Fitting an antibody to a DUF6894 protein from Bosea

An alanine sits on a loop of this target, and in the starting model both antibody chains crowded around its tiny side chain. The target is a DUF6894 domain-containing protein from an unclassified Bosea, possibly just one domain of it. Every structure here was modeled and every binding outcome predicted from those models, with nothing measured.

The target sequence: MPHYFFMTRAGAAVSDGIDPVELPDDGTALAEAIRSLGEMAKDELPLGVREISVTVRTAQGKTIYDARLAISVTSRSD

The starting antibody Fv: VH: EVQLVESGGGLVKPGGSLRLSCAASGYSITSFYIHWVRQAPGKGLEWIGYIQPSKGKTHYNEKFKTRFTISVDKAKNSAYLQMNSLRAEDTAVYYCTRAGVGEPGFAYWGQGTLVTVSS VL: DIQMTQSPSSLSASVGDRVTITCRASEDINNYLAWYQQKPGKVPKLLIYDASTLQTGVPSRFSGTGSGTDYTLTISSLQPEDVATYFCQQLYYSPSTFGQGTKLEIK

The two are predicted to dock like this:
Amino acid sequence: MPHYFFMTRAGAAVSDGIDPVELPDDGTALAEAIRSLGEMAKDELPLGVREISVTVRTAQGKTIYDARLAISVTSRSD
Amino acid sequence: EVQLVESGGGLVKPGGSLRLSCAASGYSITSFYIHWVRQAPGKGLEWIGYIQPSKGKTHYNEKFKTRFTISVDKAKNSAYLQMNSLRAEDTAVYYCTRAGVGEPGFAYWGQGTLVTVSS
Amino acid sequence: DIQMTQSPSSLSASVGDRVTITCRASEDINNYLAWYQQKPGKVPKLLIYDASTLQTGVPSRFSGTGSGTDYTLTISSLQPEDVATYFCQQLYYSPSTFGQGTKLEIK
Repeated sequence: MPHYFFMTRAGAAVSDGIDPVELPDDGTALAEAIRSLGEMAKDELPLGVREISVTVRTAQGKTIYDARLAISVTSRSD
Repeated sequence: EVQLVESGGGLVKPGGSLRLSCAASGYSITSFYIHWVRQAPGKGLEWIGYIQPSKGKTHYNEKFKTRFTISVDKAKNSAYLQMNSLRAEDTAVYYCTRAGVGEPGFAYWGQGTLVTVSS
Repeated sequence: DIQMTQSPSSLSASVGDRVTITCRASEDINNYLAWYQQKPGKVPKLLIYDASTLQTGVPSRFSGTGSGTDYTLTISSLQPEDVATYFCQQLYYSPSTFGQGTKLEIK
């Protein structure tokens, strides 16, 4: 099965994908990136982070997906 | 007002160790990532790493990973940079930094603390 | 690591001049770019994030443009207080990396 690397960003906090993940195809890797965004949102958005992203790279170093999740907050007080 | 204040810099011999402090005020340090950045005299800026305060998770520039450790003390509202096996090329001003709300760049900087590594 | 190359390394300009500083990344950084100003003896100050978004409190004469690997900081009308070294930073790949800086002086 192909190997994929998942790299994450939470605002200014950038990490590298340390361990490869073995998945059957690109479509499955995209589904995992989206699932990871959902998991990250719970932890990261309360820390003043308004955008998170996951980049999917192949074992050859090619970026195939760059998935983003962003929120906006509007204050409605005096 | 949000403020970051570094301390603990000084003169140290090669092979020595030093612990830098980053005291936060005007907010809880556990609410935002803390990054460490250094600047050699007359040179550019170099990112060292960060700590995620809610889980204590760290991530490092590979260049420093074996010698430098970032930590937080919630009770003192402070972050720390432990530096071991210091070398002459580690001579720099060391900053702690924080992003703003929704602002991925480093909006808040301390004044920096100078570390000099010299035999 | 992603190399960030700034041009020029230094320049002198007159008050009122339009000043352009460029930053080139060794790979596509997808607009994850910040600009900083560091005045002599001071700490860095964030000017621009996300390549083109002006930080609150930064004068409107500063602007950022670019995409992919090529990014530009522009000062539309240089003021005396703009004497500083300017740095770009990419925030797309770990480790985050900075350009070597551009020193700006007034003639």

Numbering runs sequentially along each chain. That alanine, target A12, lay against heavy-chain H35 and F106 and light-chain L91. The heavy chain also covered a second target loop around L47, while the light chain reached strands bearing R9 and D66.

Round 1 made two heavy-chain swaps, V to T at position 101 and P to A at position 104. The valine had grazed target G48 and R50, and the proline had rested on G11. The pair likely left complex formation unaffected, so the starting design remained the current lead. T101 settled against R50 while A104 only brushed G11 and A12, perhaps an even trade.

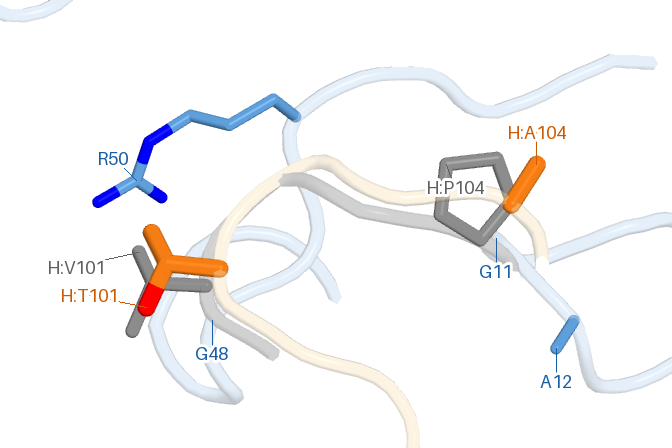
Heavy-chain V to T at 101 and P to A at 104 near target G11, A12, G48 and R50, with old side chains gray, new ones orange and target residues blue. These views use one predicted model apiece and draw its polar contacts as dashes; a bond that most other predictions lack is treated as absent in the text.

Round 2 tried V to D at heavy-chain position 101, beside target R50, and Y to F at light-chain position 93, where the tyrosine had skimmed target V14, R57 and T63. Computed against the current lead, the outcome was strongly positive for binding, and both swaps were carried forward. D101 formed a salt bridge with R50, and F93, lacking the hydroxyl, lay against M7, T55 and R57. Charge pairing and closer packing could each have helped.

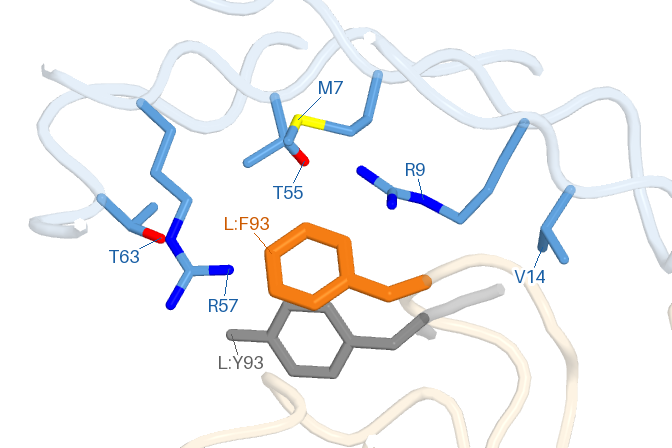
Light-chain Y to F at 93 among target M7, V14, T55, R57 and T63.

Round 3 changed F to P at heavy-chain position 32 and G to R at heavy-chain position 105. The phenylalanine had covered target L47 and G48, while the glycine had no steady contact. Swapped into the current lead, these changes severely impaired predicted binding. The variant could not be placed reliably on the target. Proline may have cost hydrophobic cover, or arginine may have crowded its own loop.

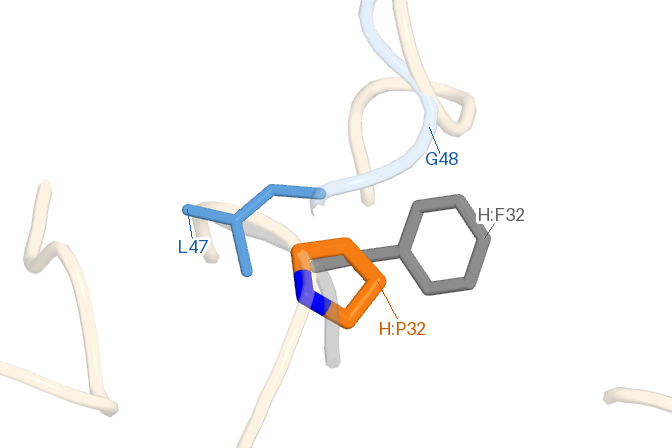
Heavy-chain F to P at 32, laid onto the earlier design's pose beside target L47 and G48.

Round 4 paired S to H at heavy-chain position 31 with L to G at light-chain position 91. The serine had brushed target P46, L47 and G48, and the leucine had pressed on A12. This was likely a major setback and was dropped. No trustworthy complex emerged, but glycine would plausibly leave a hollow beside A12.

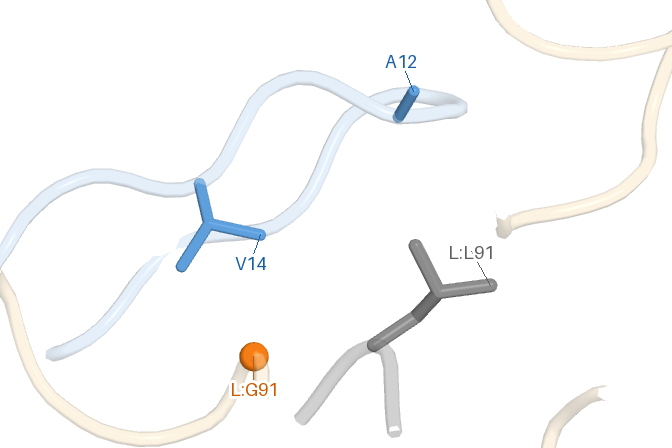
Light-chain L to G at 91 near target A12 and V14.

Round 5 swapped A to R at heavy-chain position 99, which had just reached target A12, and D to L at heavy-chain position 101, the partner of target R50. Together they likely disfavored complex formation strongly, and neither was kept. The modeled arrangement was uncertain. Leucine cannot make a salt bridge, and the added arginine may have been unwelcome so near R50.

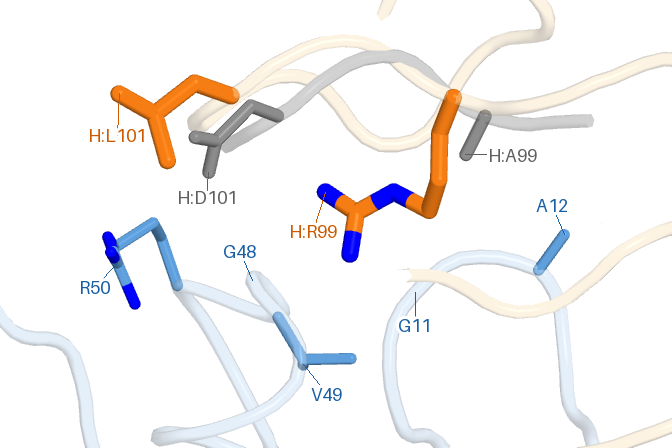
Heavy-chain A to R at 99 and D to L at 101 near target A12, G48 and R50.

Round 6 brought F to W at heavy-chain position 32, over target L47 and G48, and Y to S at light-chain position 92. That tyrosine had lain against target R9 and D66, hydrogen bonding to R9 through its backbone and also to D66. The computed outcome was sharply negative, so the current lead stood. S92 merely grazed R9 and V14, and heavy-chain W32 and Y33 both came off L47. Losing grip on both sides of the site probably explained the drop.

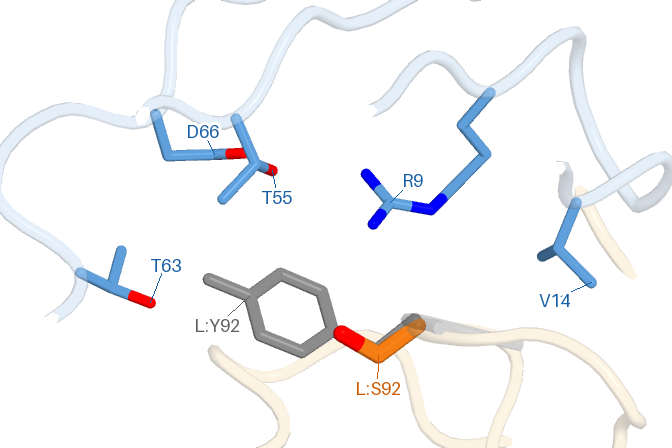
Light-chain Y to S at 92 near target R9, V14 and D66.

Round 7 combined S to H at heavy-chain position 31, on the fringe of the target's L47 loop, with A to Q at heavy-chain position 99, near target A12. Placed in the current lead, they did not appreciably alter predicted binding and were set aside. H31 stayed peripheral, which shifted suspicion for round 4 toward the light-chain glycine. Q99 hydrogen bonded to the target backbone at A12 and G48, and the contacts did not clearly explain why that brought no gain.

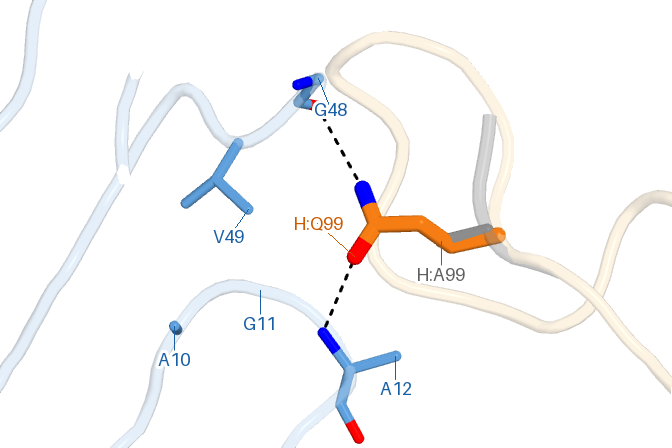
Heavy-chain A to Q at 99 with target G11, A12 and G48.

Round 8 made two light-chain swaps, L to D at position 91 and F to S at position 93. The leucine had touched target A12, and the phenylalanine M7, T55 and R57. The pair was likely a severe setback and was discarded. No dependable pose was found. Small polar residues had replaced two greasy ones, and burying a charge against an alanine would be expected to be costly.

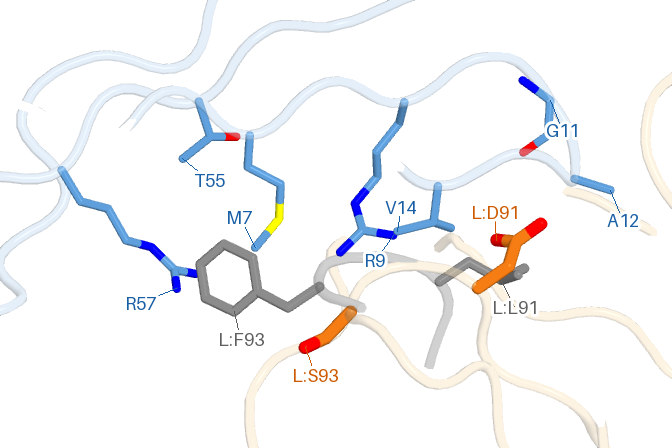
Light-chain L to D at 91 and F to S at 93 near target M7, A12, T55 and R57.

Round 9 tested S to V at heavy-chain position 31, which had skirted target L47, and D to E at heavy-chain position 101, which had paired with target R50. The swaps likely disfavored complex formation and were not kept. V31 reached L47, but heavy-chain F32 and Y33 lost it. E101 kept the charge yet missed the salt bridge, suggesting that side-chain length mattered too.

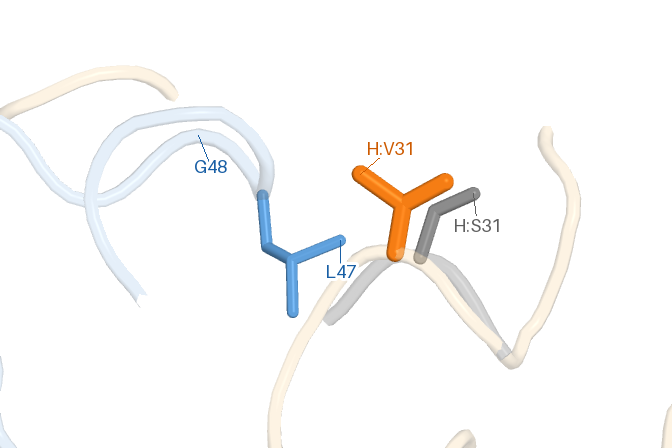
Heavy-chain S to V at 31 beside target L47 and G48.

Round 10 changed S to I at heavy-chain position 54 and G to Q at heavy-chain position 102. The serine had grazed target L47, and the glycine had made a backbone-to-backbone hydrogen bond with G48. Against the current lead, the computed outcome was negative, and both were dropped. I54 packed against L47, but Q102 lost steady contact and the neighboring D101 salt bridge vanished. Glycine may have allowed a loop shape that supported both polar links.

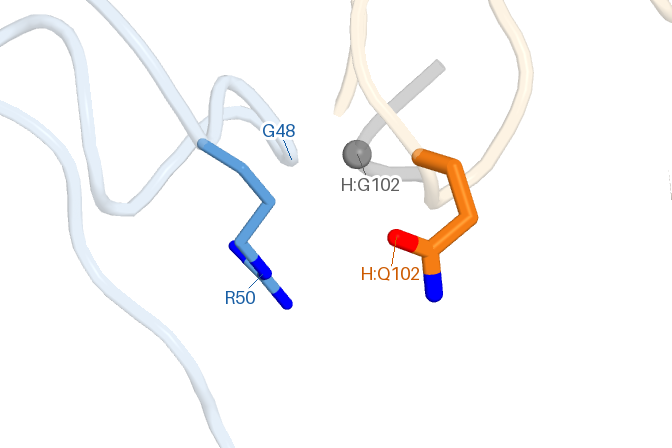
Heavy-chain G to Q at 102 near target G48 and R50.

Round 11 tried P to T at heavy-chain position 104, on target G11, and F to Y at light-chain position 93, on target M7, T55 and R57. In the current lead, these changes left predicted binding about level and were not adopted. T104 still lay on G11, while Y93 held M7 and R57 and hydrogen bonded to T63. Tolerance of the returning tyrosine hinted that the aspartate had mattered more in round 2, though T104 could have masked a loss.

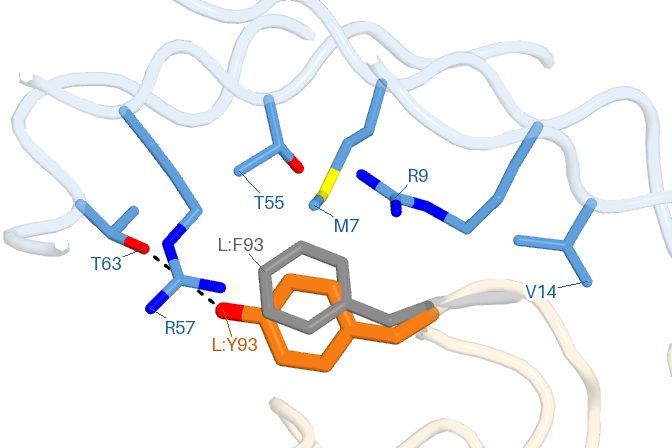
Light-chain F to Y at 93 with target M7, T55, R57 and T63.

Round 12 joined Y to H at heavy-chain position 50 with L to F at light-chain position 91. The tyrosine had rested on target A13 and hydrogen bonded to the V14 backbone, and the leucine had met A12. This was likely a large setback, and the current lead stayed. H50 kept A13 but lost the hydrogen bond, while F91 still touched A12. The ring may have fitted poorly there, but the contacts alone did not account for so steep a fall.

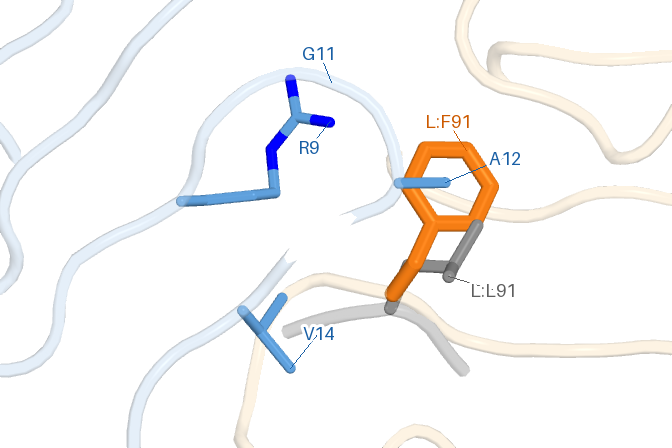
Light-chain L to F at 91 near target G11, A12 and V14.

Round 13 swapped F to L at heavy-chain position 106, against target A12, and F to H at light-chain position 93, against target M7, T55 and R57. Complex formation was likely little affected, and neither swap was retained. L106 only brushed A12, and H93 kept just M7. Heavy-chain H35 moved onto A12 and light-chain S94 gained a backbone hydrogen bond with target S15, possibly compensating.

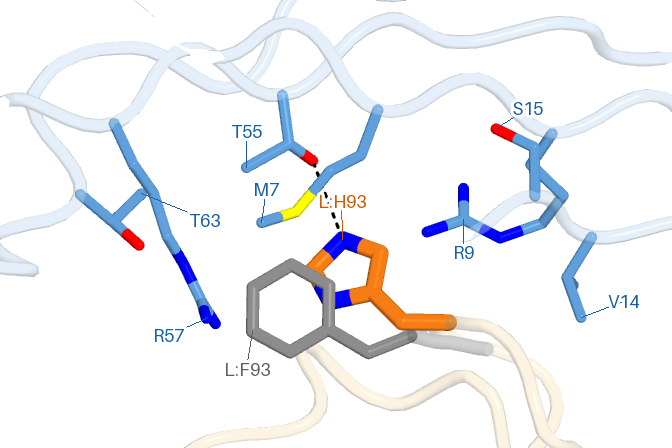
Light-chain F to H at 93 near target M7, S15, T55 and R57.

Round 14 introduced K to I at heavy-chain position 55 and S to E at light-chain position 94. The lysine had formed a salt bridge with target D43, and the serine had nestled against V14, S15 and D16. The computed outcome was heavily negative, and the pair was discarded. No convincing complex was modeled, but both swaps plausibly clashed with the target's acidity, one removing a partner for D43 and the other setting a negative charge beside D16.

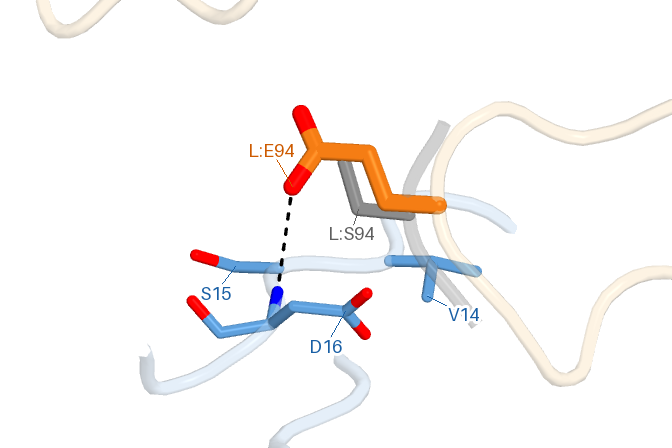
Light-chain S to E at 94 beside target V14, S15 and D16.

Round 15 combined A to Q at heavy-chain position 99, which had grazed target A12, with P to T at heavy-chain position 104, which had lain on G11. Swapped into the current lead, they boosted predicted binding and were carried forward. Q99 linked the target backbone at A12 and G48, and T104 stayed on G11. Light-chain S94 gained a backbone bond with target S15, while F93 traded R57 for D16. Each swap had appeared before in a neutral pair, so they may have cooperated, or their earlier partners may have hidden a benefit.

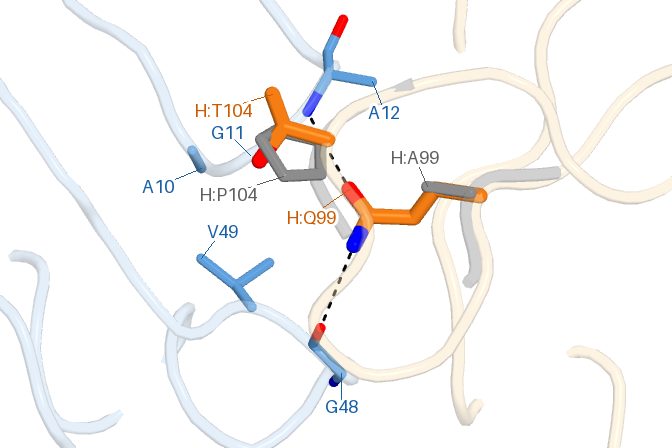
Heavy-chain A to Q at 99 and P to T at 104 with target G11, A12 and G48.

That design was the best overall, carrying heavy-chain Q99, D101 and T104 and light-chain F93. Its predicted binding was far better than the start's, with moderate confidence in the modeled interface.

Its sequence: VH: EVQLVESGGGLVKPGGSLRLSCAASGYSITSFYIHWVRQAPGKGLEWIGYIQPSKGKTHYNEKFKTRFTISVDKAKNSAYLQMNSLRAEDTAVYYCTRQGDGETGFAYWGQGTLVTVSS VL: DIQMTQSPSSLSASVGDRVTITCRASEDINNYLAWYQQKPGKVPKLLIYDASTLQTGVPSRFSGTGSGTDYTLTISSLQPEDVATYFCQQLYFSPSTFGQGTKLEIK

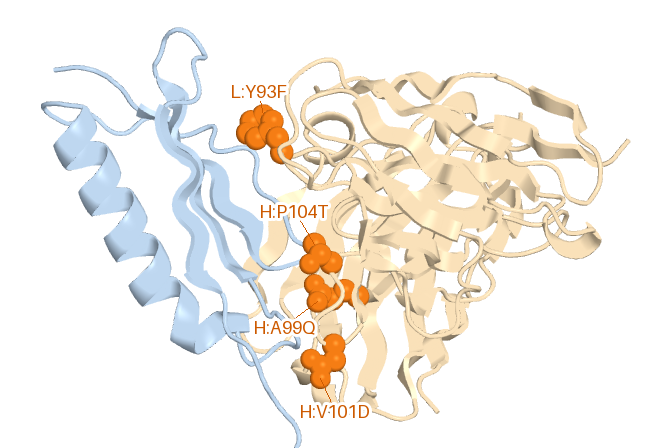
The whole final complex, with the target pale blue, the binder pale orange and side chains that differ from the start as orange spheres.

Because swaps came in pairs, the lessons for single positions remain inferences. The predictions favored a binder that held both target loops. Around target A12, that meant a medium hydrophobic leucine at light-chain 91 and a heavy-chain Q99 whose amide reached across to G48, accompanied by T104. On the other loop, they favored heavy-chain F32 and Y33 over L47, a flexible G102 against G48 and a short acidic D101 facing R50.

Further out, the favored designs kept light-chain Y92 on target R9 and D66, heavy-chain Y50 on the V14 backbone, heavy-chain K55 opposite D43 and a small neutral serine at light-chain 94. Light-chain 93 accepted several rings against target M7. The predictions argued against hollowing, charging or enlarging light-chain 91, adding arginine at heavy-chain 99 or 105, putting an acid next to target D16, and buying extra contact with L47 at the cost of the R50 salt bridge.